# Side-chain choices for a minibinder against a Streptomyces PilZ domain protein

The site on this PilZ domain-containing protein from Streptomyces poses a mixed chemical problem. Its strands expose polar backbone groups beside methionine, leucine and phenylalanine side chains, so a binder has to supply hydrogen-bond partners while covering a greasy surface. All structures and binding outcomes here are computed, not measured.

The target sequence, which may be one domain of the protein: MTHSNLREPSTGNTASGGPVQAGPGRAIPATDASGGKALLNPEMAARPFDFRGHGVFEREVTLPGSRGAGTMVLASITEFSPVTDDPIMGSAIVTLHSVAPQSGGTVKVRMEVRWPEDLSVRVQFMYFL

The starting minibinder, 63 residues long: MNYRRHIIVVVNGGKSLTLALKGLTLDDVIEKIKEFLEKNVKDKEKIKTFLKEARKMLREQMS

Co-folded model of the target and the binder:
């Protein structure tokens, strides 16, 4: 790979040729569902983010106050209804594949939603400041 | 029952724990996180603080 290439493909998941994000709706940026209030205590914050997608997809969001790549993070994922804002225990399998805090205070997350069309998922991040 | 719910815990150095919550109680999950943190985090007070808040958050999600 050349240094001018944005990124080399990194995983065999792209080799599946399967459910790549279809259309622009899948690329909708994450929404911070907390409304900006996040402190659990003086040392820790929690921030939920909402995503839409199906298949395997990646997003990157800012964890305000994060210490960067060295921070400790717990992340959980749940399907939810955007109409009722309630969690859903539906038929779709929803998983987290990877959570990677970045030095700039963001976190990269790879998710999988095993459903033929976009579903709404909420990822809760809990992290040290 | 909880196999559709999933968590990841990441610590410094890129070490991570991935748990599918299938068949686990809250106490089971917290114990697994504790074991992982004790192996990978030296600051015991950070471990205690992390587990306290994790239990609160996961209690709401697993109930």
């Amino acid at each position: 790979m050349t240094h001018s290439n944005l990124r080399e493909p990194s995983t065999g998941n792209t080799a599946s040729g399967g459910p790549v994000q279809a259309g622009p709706g899948r690329a909708i940026p994450a929404t911070d569902a907390s409304g900006g209030k996040a402190l659990l205590n003086p040392e820790m914050a929690a921030r939920p983010f909402d995503f839409r997608g199906h298949g395997v997809f990646e997003r990157e969001v800012t964890l305000p106050g994060s210490r960067g790549a060295g921070t400790m993070v717990l992340a959980s994922i749940t399907e939810f209804s955007p109409v009722t804002d309630d969690p859903i225990m539906g038929s779709a399998i929803v998983t987290l594949h990877s959570v990677a805090p970045q030095s700039g205070g963001t976190v990269k997350v790879r998710m999988e939603v095993r459903w033929p069309e976009d579903l709404s998922v909420r990822v809760q991040f809990m992290y040290f400041l | 029952m909880n196999y559709r719910r999933h968590i990841i815990v990441v610590v410094n150095g890129g070490k991570s724990l991935t748990l599918a919550l299938k068949g686990l109680t809250l106490d089971d999950v917290i114990e697994k996180i504790k074991e992982f943190l004790e192996k990978n985090v030296k600051d015991k007070e950070k471990i205690k603080t992390f587990l306290k808040e994790a239990r609160k958050m996961l209690r709401e999600q697993m109930s």

In the starting model, the binder's first strand pairs with a target strand, with backbone hydrogen bonds from His6, Ile8 and Val10 to the target's Ile77, Ala75 and Val73. The binder's second helix lies across target Met44, Leu74, Met126 and Phe128. Each step alters the parent, meaning the best design so far, and substitutions carry forward only when the variant ranks higher.

## 1. Serine in place of Arg5

With serine in place of Arg5, predicted affinity is about the same, and the parent stays. The arginine, on the binder's first strand, hydrogen-bonds to target Thr78, whereas the short serine only grazes Ile77 and Thr78. Binder His6 gains a hydrogen bond to the backbone of target Leu96. Either the arginine's bond is worth little or the new one offsets its loss.

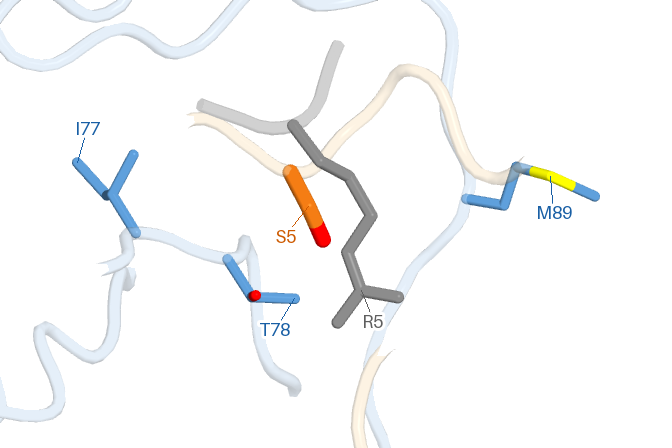
Serine (orange) in place of Arg5 (gray), with target Ile77, Thr78 and Met89 in blue. Dashes in these pictures mark polar contacts in a single prediction; the description keeps to bonds found in a majority of the models.

## 2. Proline in place of Asn12, asparagine in place of Thr18

Proline in place of Asn12, together with asparagine in place of Thr18, ranks higher, and both carry forward. In the loop after the first strand, proline keeps the contact with target Gly70 and adds Met72. On the second strand, Asn18 hydrogen-bonds to the backbone of target Leu96, which threonine only brushes; binder His6 also gains a bond to that backbone. A stiffer loop and better polar pairing are both plausible causes, but neither substitution is tested alone.

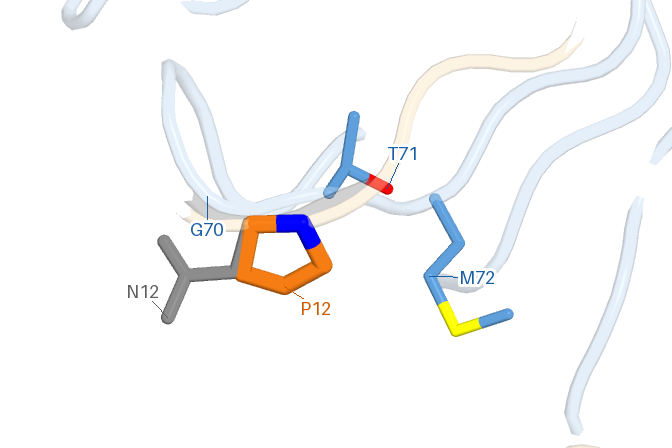
Proline in place of Asn12, beside target Gly70, Thr71 and Met72.

## 3. Methionine in place of Tyr3, glutamine in place of Glu53

This step puts methionine in place of Tyr3 and glutamine in place of Glu53, and predicted binding is essentially unchanged. Methionine, in the binder's opening loop, rests against target Met89 as tyrosine does. On the second helix, glutamine keeps target Met44 and Met126 but loses Leu40 and the hydrogen bond to Asn41. That bond appears dispensable, at least in this pairing.

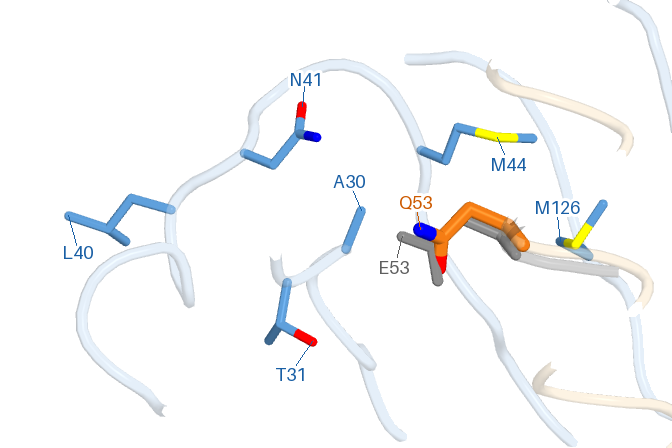
Glutamine in place of Glu53, near target Leu40, Asn41, Met44 and Met126.

## 4. Phenylalanine in place of Tyr3, lysine in place of Glu53

A variant with phenylalanine in place of Tyr3 and lysine in place of Glu53 ranks lower. Phe3 loses target Met89 and finds no lasting partner. Lys53 retains target Met44 and Met126 while giving up Leu40 and Asn41. Since glutamine gives up the same contacts without a net penalty, the reversed charge is a reasonable suspect, though the loop substitution may contribute.

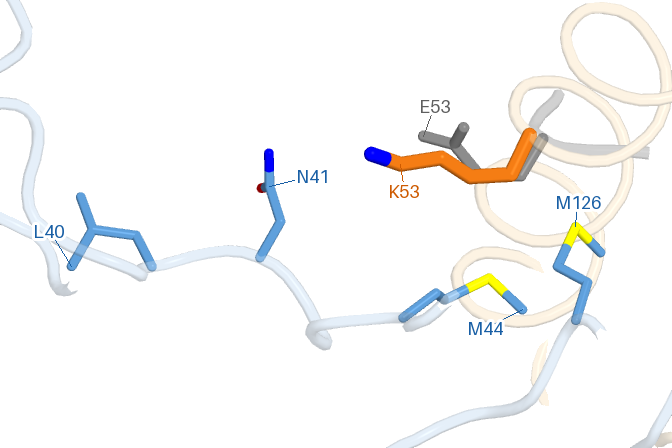
Lysine in place of Glu53, with target Leu40, Asn41, Met44 and Met126.

## 5. Valine in place of Phe50

Valine in place of Phe50 makes predicted binding far weaker. From the second helix, the phenyl ring spans target Met44, Met72, Val73, Leu74, Met126 and Phe128. Valine falls short of Val73, Leu74 and Met126, and binder Pro12 and Ala54 lose target Gly70 and Met126, respectively. The small, branched side chain probably leaves the middle of this hydrophobic patch unfilled.

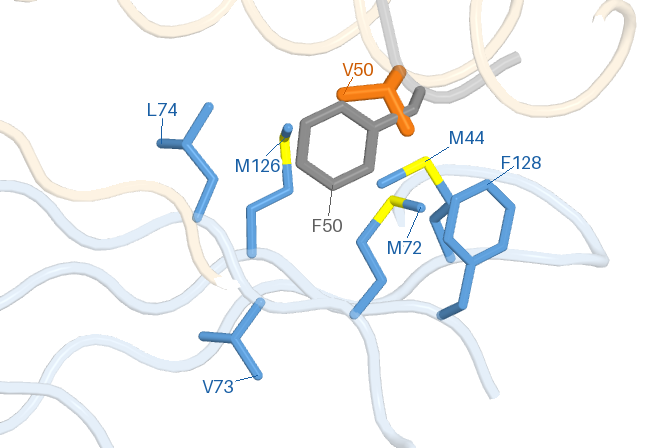
Valine in place of Phe50, among target Met44, Met72, Val73, Leu74, Met126 and Phe128.

## 6. Alanine in place of Ile8, valine in place of Gln61

Alanine in place of Ile8 and valine in place of Gln61 leave the ranking about level. Ala8 preserves the backbone bond to target Ala75 and the contact with Val99, but no longer reaches Leu96 or Ser98. Near the end of the second helix, Val61 trades a hydrogen bond to target Ser76 for simple contact, and binder Ala54 loses target Met126. Neither original side chain seems essential, although opposing effects could cancel.

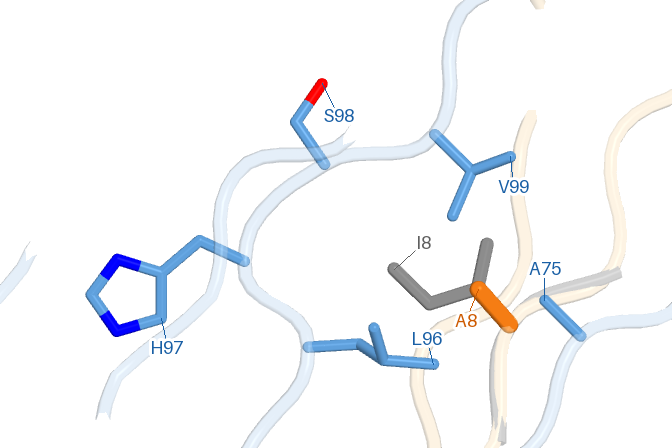
Alanine in place of Ile8, facing target Ala75, Leu96, Ser98 and Val99.

## 7. Arginine in place of Ile8, aspartate in place of Leu37

With arginine in place of Ile8 and aspartate in place of Leu37, predicted affinity is lower. Arg8 keeps the strand pairing and adds hydrogen bonds to the backbone of target Leu96 and His97. Position 37, on the first helix, remains at the fringe of target Met72, while binder Pro12 loses target Gly70. Both substitutions put a charge where a hydrocarbon sits, so the cost of shedding water may outweigh the added bonds.

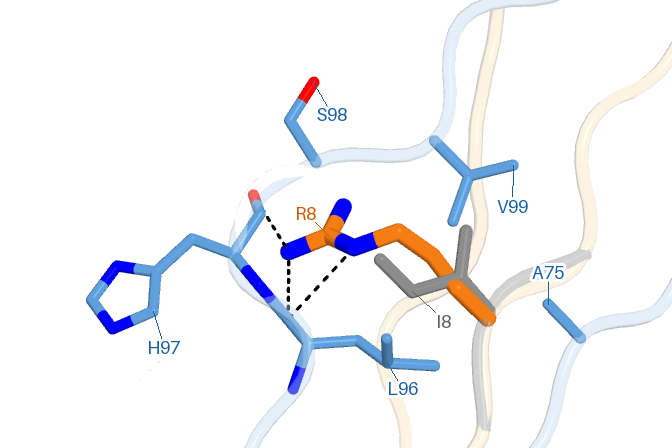
Arginine in place of Ile8, with target Ala75 and Leu96 through Val99.

## 8. Tryptophan in place of Ile7

Tryptophan in place of Ile7 ranks lower than the parent. Either side chain lies against target Ser76 from the first strand, so the large indole gains no new partner, and binder Ala54 loses target Met126. The extra bulk may disturb how the second helix sits beside the strand.

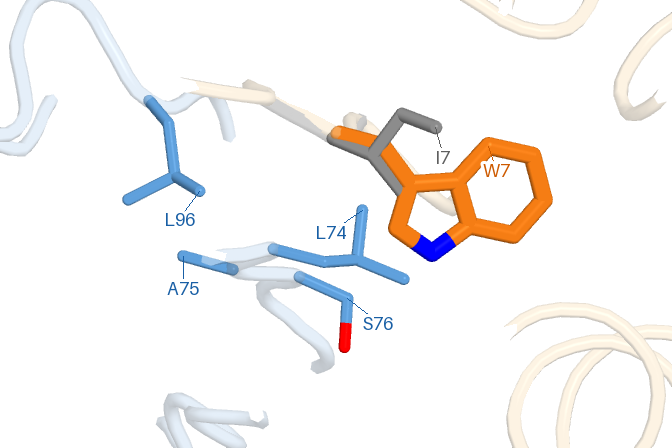
Tryptophan in place of Ile7, alongside target Leu74, Ala75 and Ser76.

## 9. Glutamine in place of Ile8, proline in place of Glu53

Combining glutamine in place of Ile8 with proline in place of Glu53 gives weaker predicted binding. Gln8 holds the isoleucine's contacts and adds hydrogen bonds to the backbone of target Leu96, His97 and Val99. Pro53 keeps only target Met126, abandoning Leu40, Asn41 and Met44. Proline lacks the amide hydrogen that a helix relies on, which makes it the likelier cause, but this step cannot separate the two.

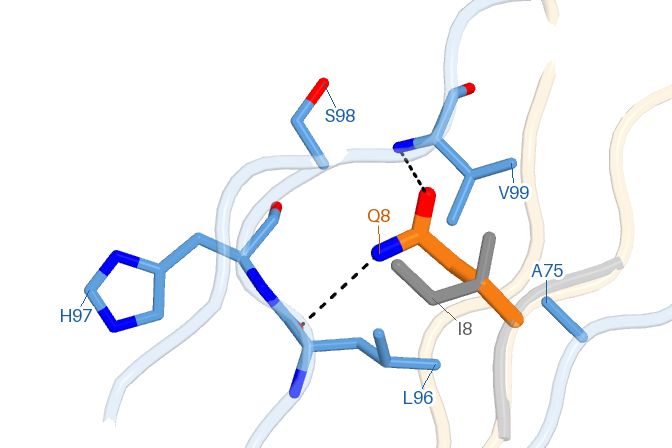
Glutamine in place of Ile8, near target Ala75, Leu96, His97 and Val99.

## 10. Tryptophan in place of Phe50

For tryptophan in place of Phe50, predicted affinity is lower. The indole covers most of the same target patch but misses Val73, and neighbouring binder Thr49 loses target Met44. The penalty is smaller than valine's, suggesting that aromatic bulk does part of the job and that phenylalanine's shape fits more closely.

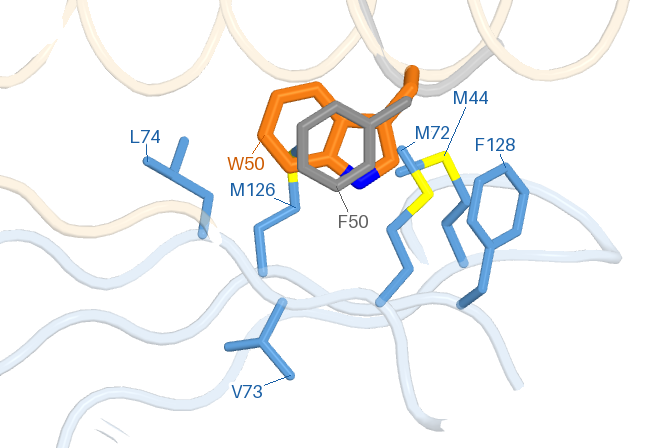
Tryptophan in place of Phe50, with target Met44, Met72, Val73, Leu74, Met126 and Phe128.

## 11. Leucine in place of Ala54

The design with leucine in place of Ala54 ranks far lower. Leucine adds target Leu74 to the alanine's contact with Met126, but binder Phe50, one helical turn away, loses target Val73. The likely reading is that the helix approaches the target closely here, and a larger side chain props it away from its best position.

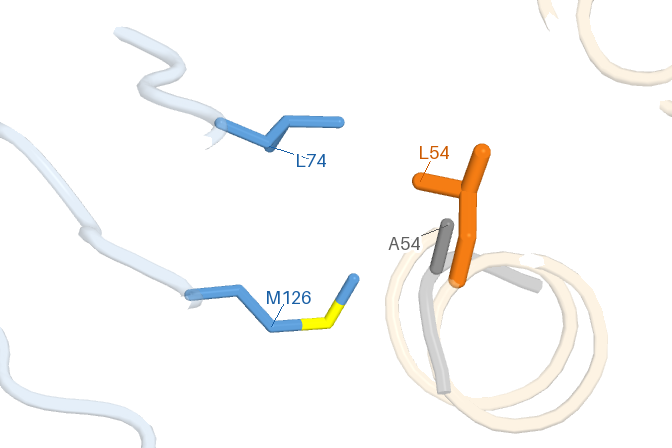
Leucine in place of Ala54, opposite target Leu74 and Met126.

## 12. Tyrosine in place of Leu37

With tyrosine in place of Leu37, predicted binding is weaker. The ring makes fuller contact with target Met72 than leucine does. Elsewhere, binder Arg4 loses its hydrogen bond to the backbone of target Gly90, and binder Pro12 and Thr49 part from target Gly70 and Phe128, respectively. Such scattered losses suggest that the binder shifts to accommodate the ring.

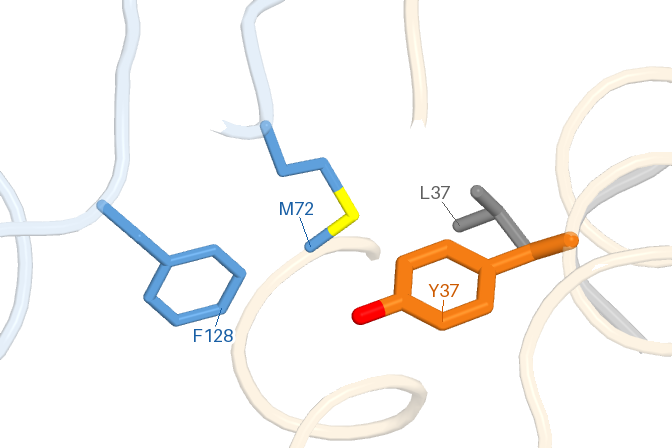
Tyrosine in place of Leu37, near target Met72 and Phe128.

## 13. Isoleucine in place of Tyr3

Isoleucine in place of Tyr3 makes no appreciable difference to predicted affinity. Tyrosine leans on target Met89, while isoleucine has no consistent contact with the target. This loop contact therefore seems to matter little, which strengthens the suspicion that lysine causes the decline in step 4.

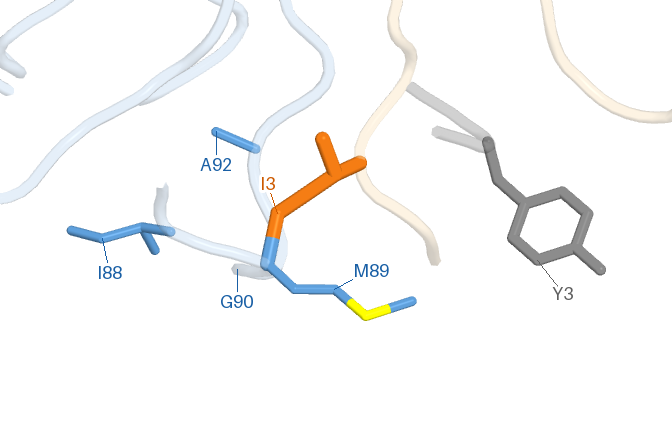
Isoleucine in place of Tyr3, with the old binder overlaid on the new pose near target Ile88, Met89 and Gly90.

## 14. Serine in place of Ile8, phenylalanine in place of Val9

Serine in place of Ile8, paired with phenylalanine in place of Val9, ranks far lower. In the parent, Ile8 pairs with target Ala75 and meets Leu96, Ser98 and Val99, while binder Val9 touches target Leu74. The variant cannot be placed reliably on the target, so there are no new contacts to explain the result. A small polar residue next to a bulky ring may unsettle the middle of the pairing strand.

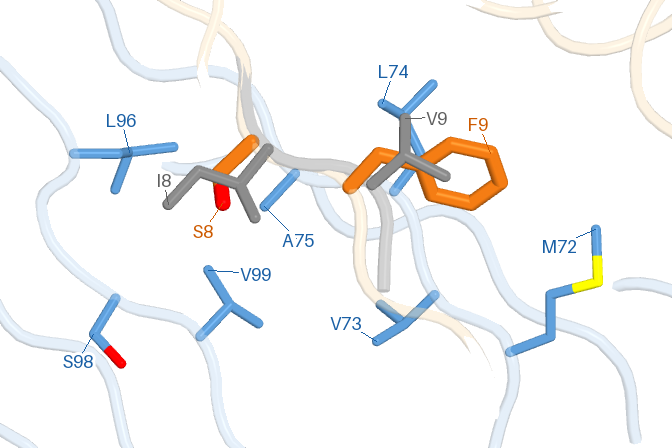
Serine in place of Ile8 and phenylalanine in place of Val9, with target Met72 through Ala75, Leu96, Ser98 and Val99.

## 15. Serine in place of Arg5, tyrosine in place of Val10

With serine in place of Arg5 and tyrosine in place of Val10, predicted binding is stronger, and both enter the parent. Tyr10 keeps the backbone bond to target Val73 and the contact with Pro101, gives up Val99, and reaches the backbone of Ala69 with a hydrogen bond. Binder Pro12 gains target Thr71. Ser5 loses the arginine's contact with target Thr78 and only skims Ile77. Because serine alone is neutral in step 1, tyrosine, with its long reach and polar tip, probably supplies the gain, although that comparison uses an earlier parent.

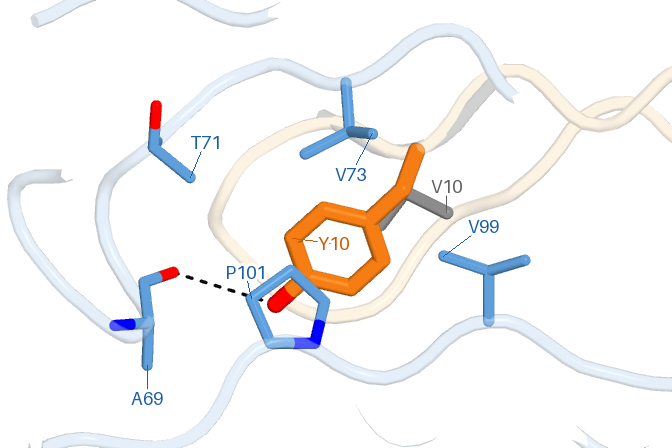
Tyrosine in place of Val10, among target Ala69, Thr71, Val73, Val99 and Pro101.

## 16. Phenylalanine in place of Tyr3, valine in place of Phe50

Given phenylalanine in place of Tyr3 and valine in place of Phe50, predicted affinity is far lower. Phe3 meets target Met89, which the tyrosine does not hold in this parent. Val50 again misses target Val73, Leu74 and Met126. Binder Ile7 also loses target Leu74, and binder Tyr10 its bond to target Ala69. The resemblance to step 5 points to valine as the main cause.

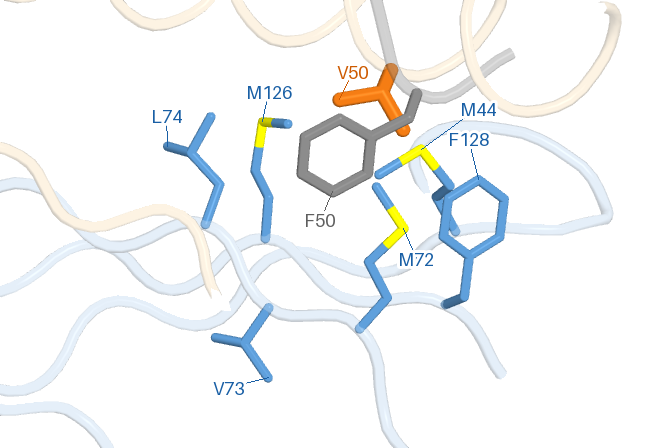
Valine in place of Phe50, facing target Met44, Met72, Val73, Leu74, Met126 and Phe128.

## 17. Alanine in place of Arg4

Alanine in place of Arg4 ranks higher and is kept. Neither residue makes much contact from the opening loop: arginine grazes target Ile77, Thr78 and Met89, and alanine grazes Ser76, Ile77 and Thr78. The gains lie elsewhere. Binder Ser5 now pairs its backbone with target Ile77 and hydrogen-bonds to the backbone of Val94, while binder Asn18 adds a bond to the backbone of target His97. Removing the long, charged side chain may let the start of the strand settle against the target.

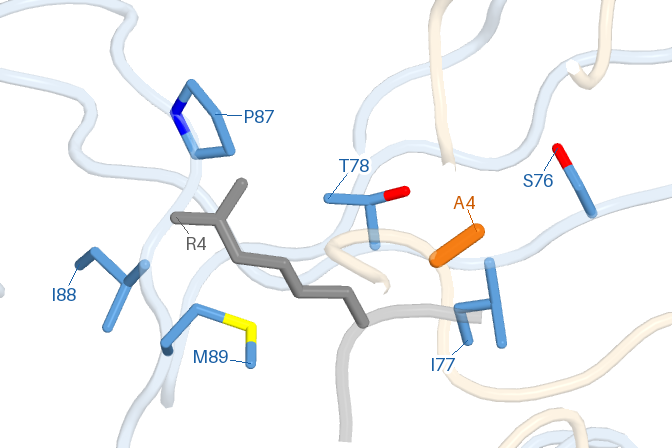
Alanine in place of Arg4, near target Ser76, Ile77, Thr78 and Met89.

## The resulting design

The best design of the series comes from step 17: MNYASHIIVYVPGGKSLNLALKGLTLDDVIEKIKEFLEKNVKDKEKIKTFLKEARKMLREQMS

It carries Ala4, Ser5, Tyr10, Pro12 and Asn18, ranks far higher than the start, and has a confidently predicted interface.

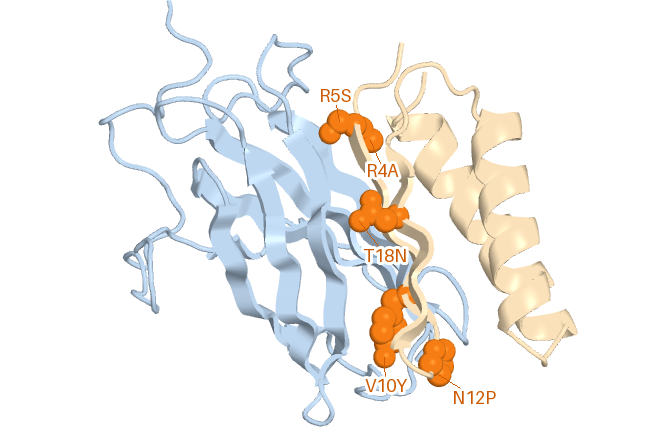
The whole final complex, with the target in pale blue, the binder in pale orange and the side chains that differ from the start as orange spheres.

## What this target wants from a binder

The predictions favor a binder strand whose backbone pairs with target Val73, Ala75 and Ile77 through positions 10, 8, 6 and 5. Small residues at positions 4 and 5 suit its start, and isoleucine is preferred to tryptophan at 7. Position 8 takes isoleucine and appears to tolerate alanine. Every variant with a polar residue there ranks lower, even with added hydrogen bonds, though each carries a second substitution. Serine at 8 with phenylalanine at 9 is especially disfavored.

Tyrosine at binder position 10 and proline at 12 suit the target surface around Pro101 and Gly70 through Met72, while asparagine at 18 offers polar partners to the backbone of target Leu96 and His97. Each is supported only as part of a pair. The tyrosine's bond to target Ala69 is not among the final model's contacts, so it is an uncertain basis for design.

On the second helix, the predictions favor phenylalanine at 50 to fill the hydrophobic patch and alanine at 54 to allow a close approach. Valine at 50 and leucine at 54 carry large penalties, and tryptophan at 50 a smaller one. Glutamate or glutamine serves at 53, whereas lysine and proline appear only in lower-ranking pairs. On the first helix, position 37 is best left as leucine, and loop position 3 is comparatively permissive. Above all, the modelled results argue against bulk that gains a local contact while disturbing the paired strand or the fit of binder Phe50.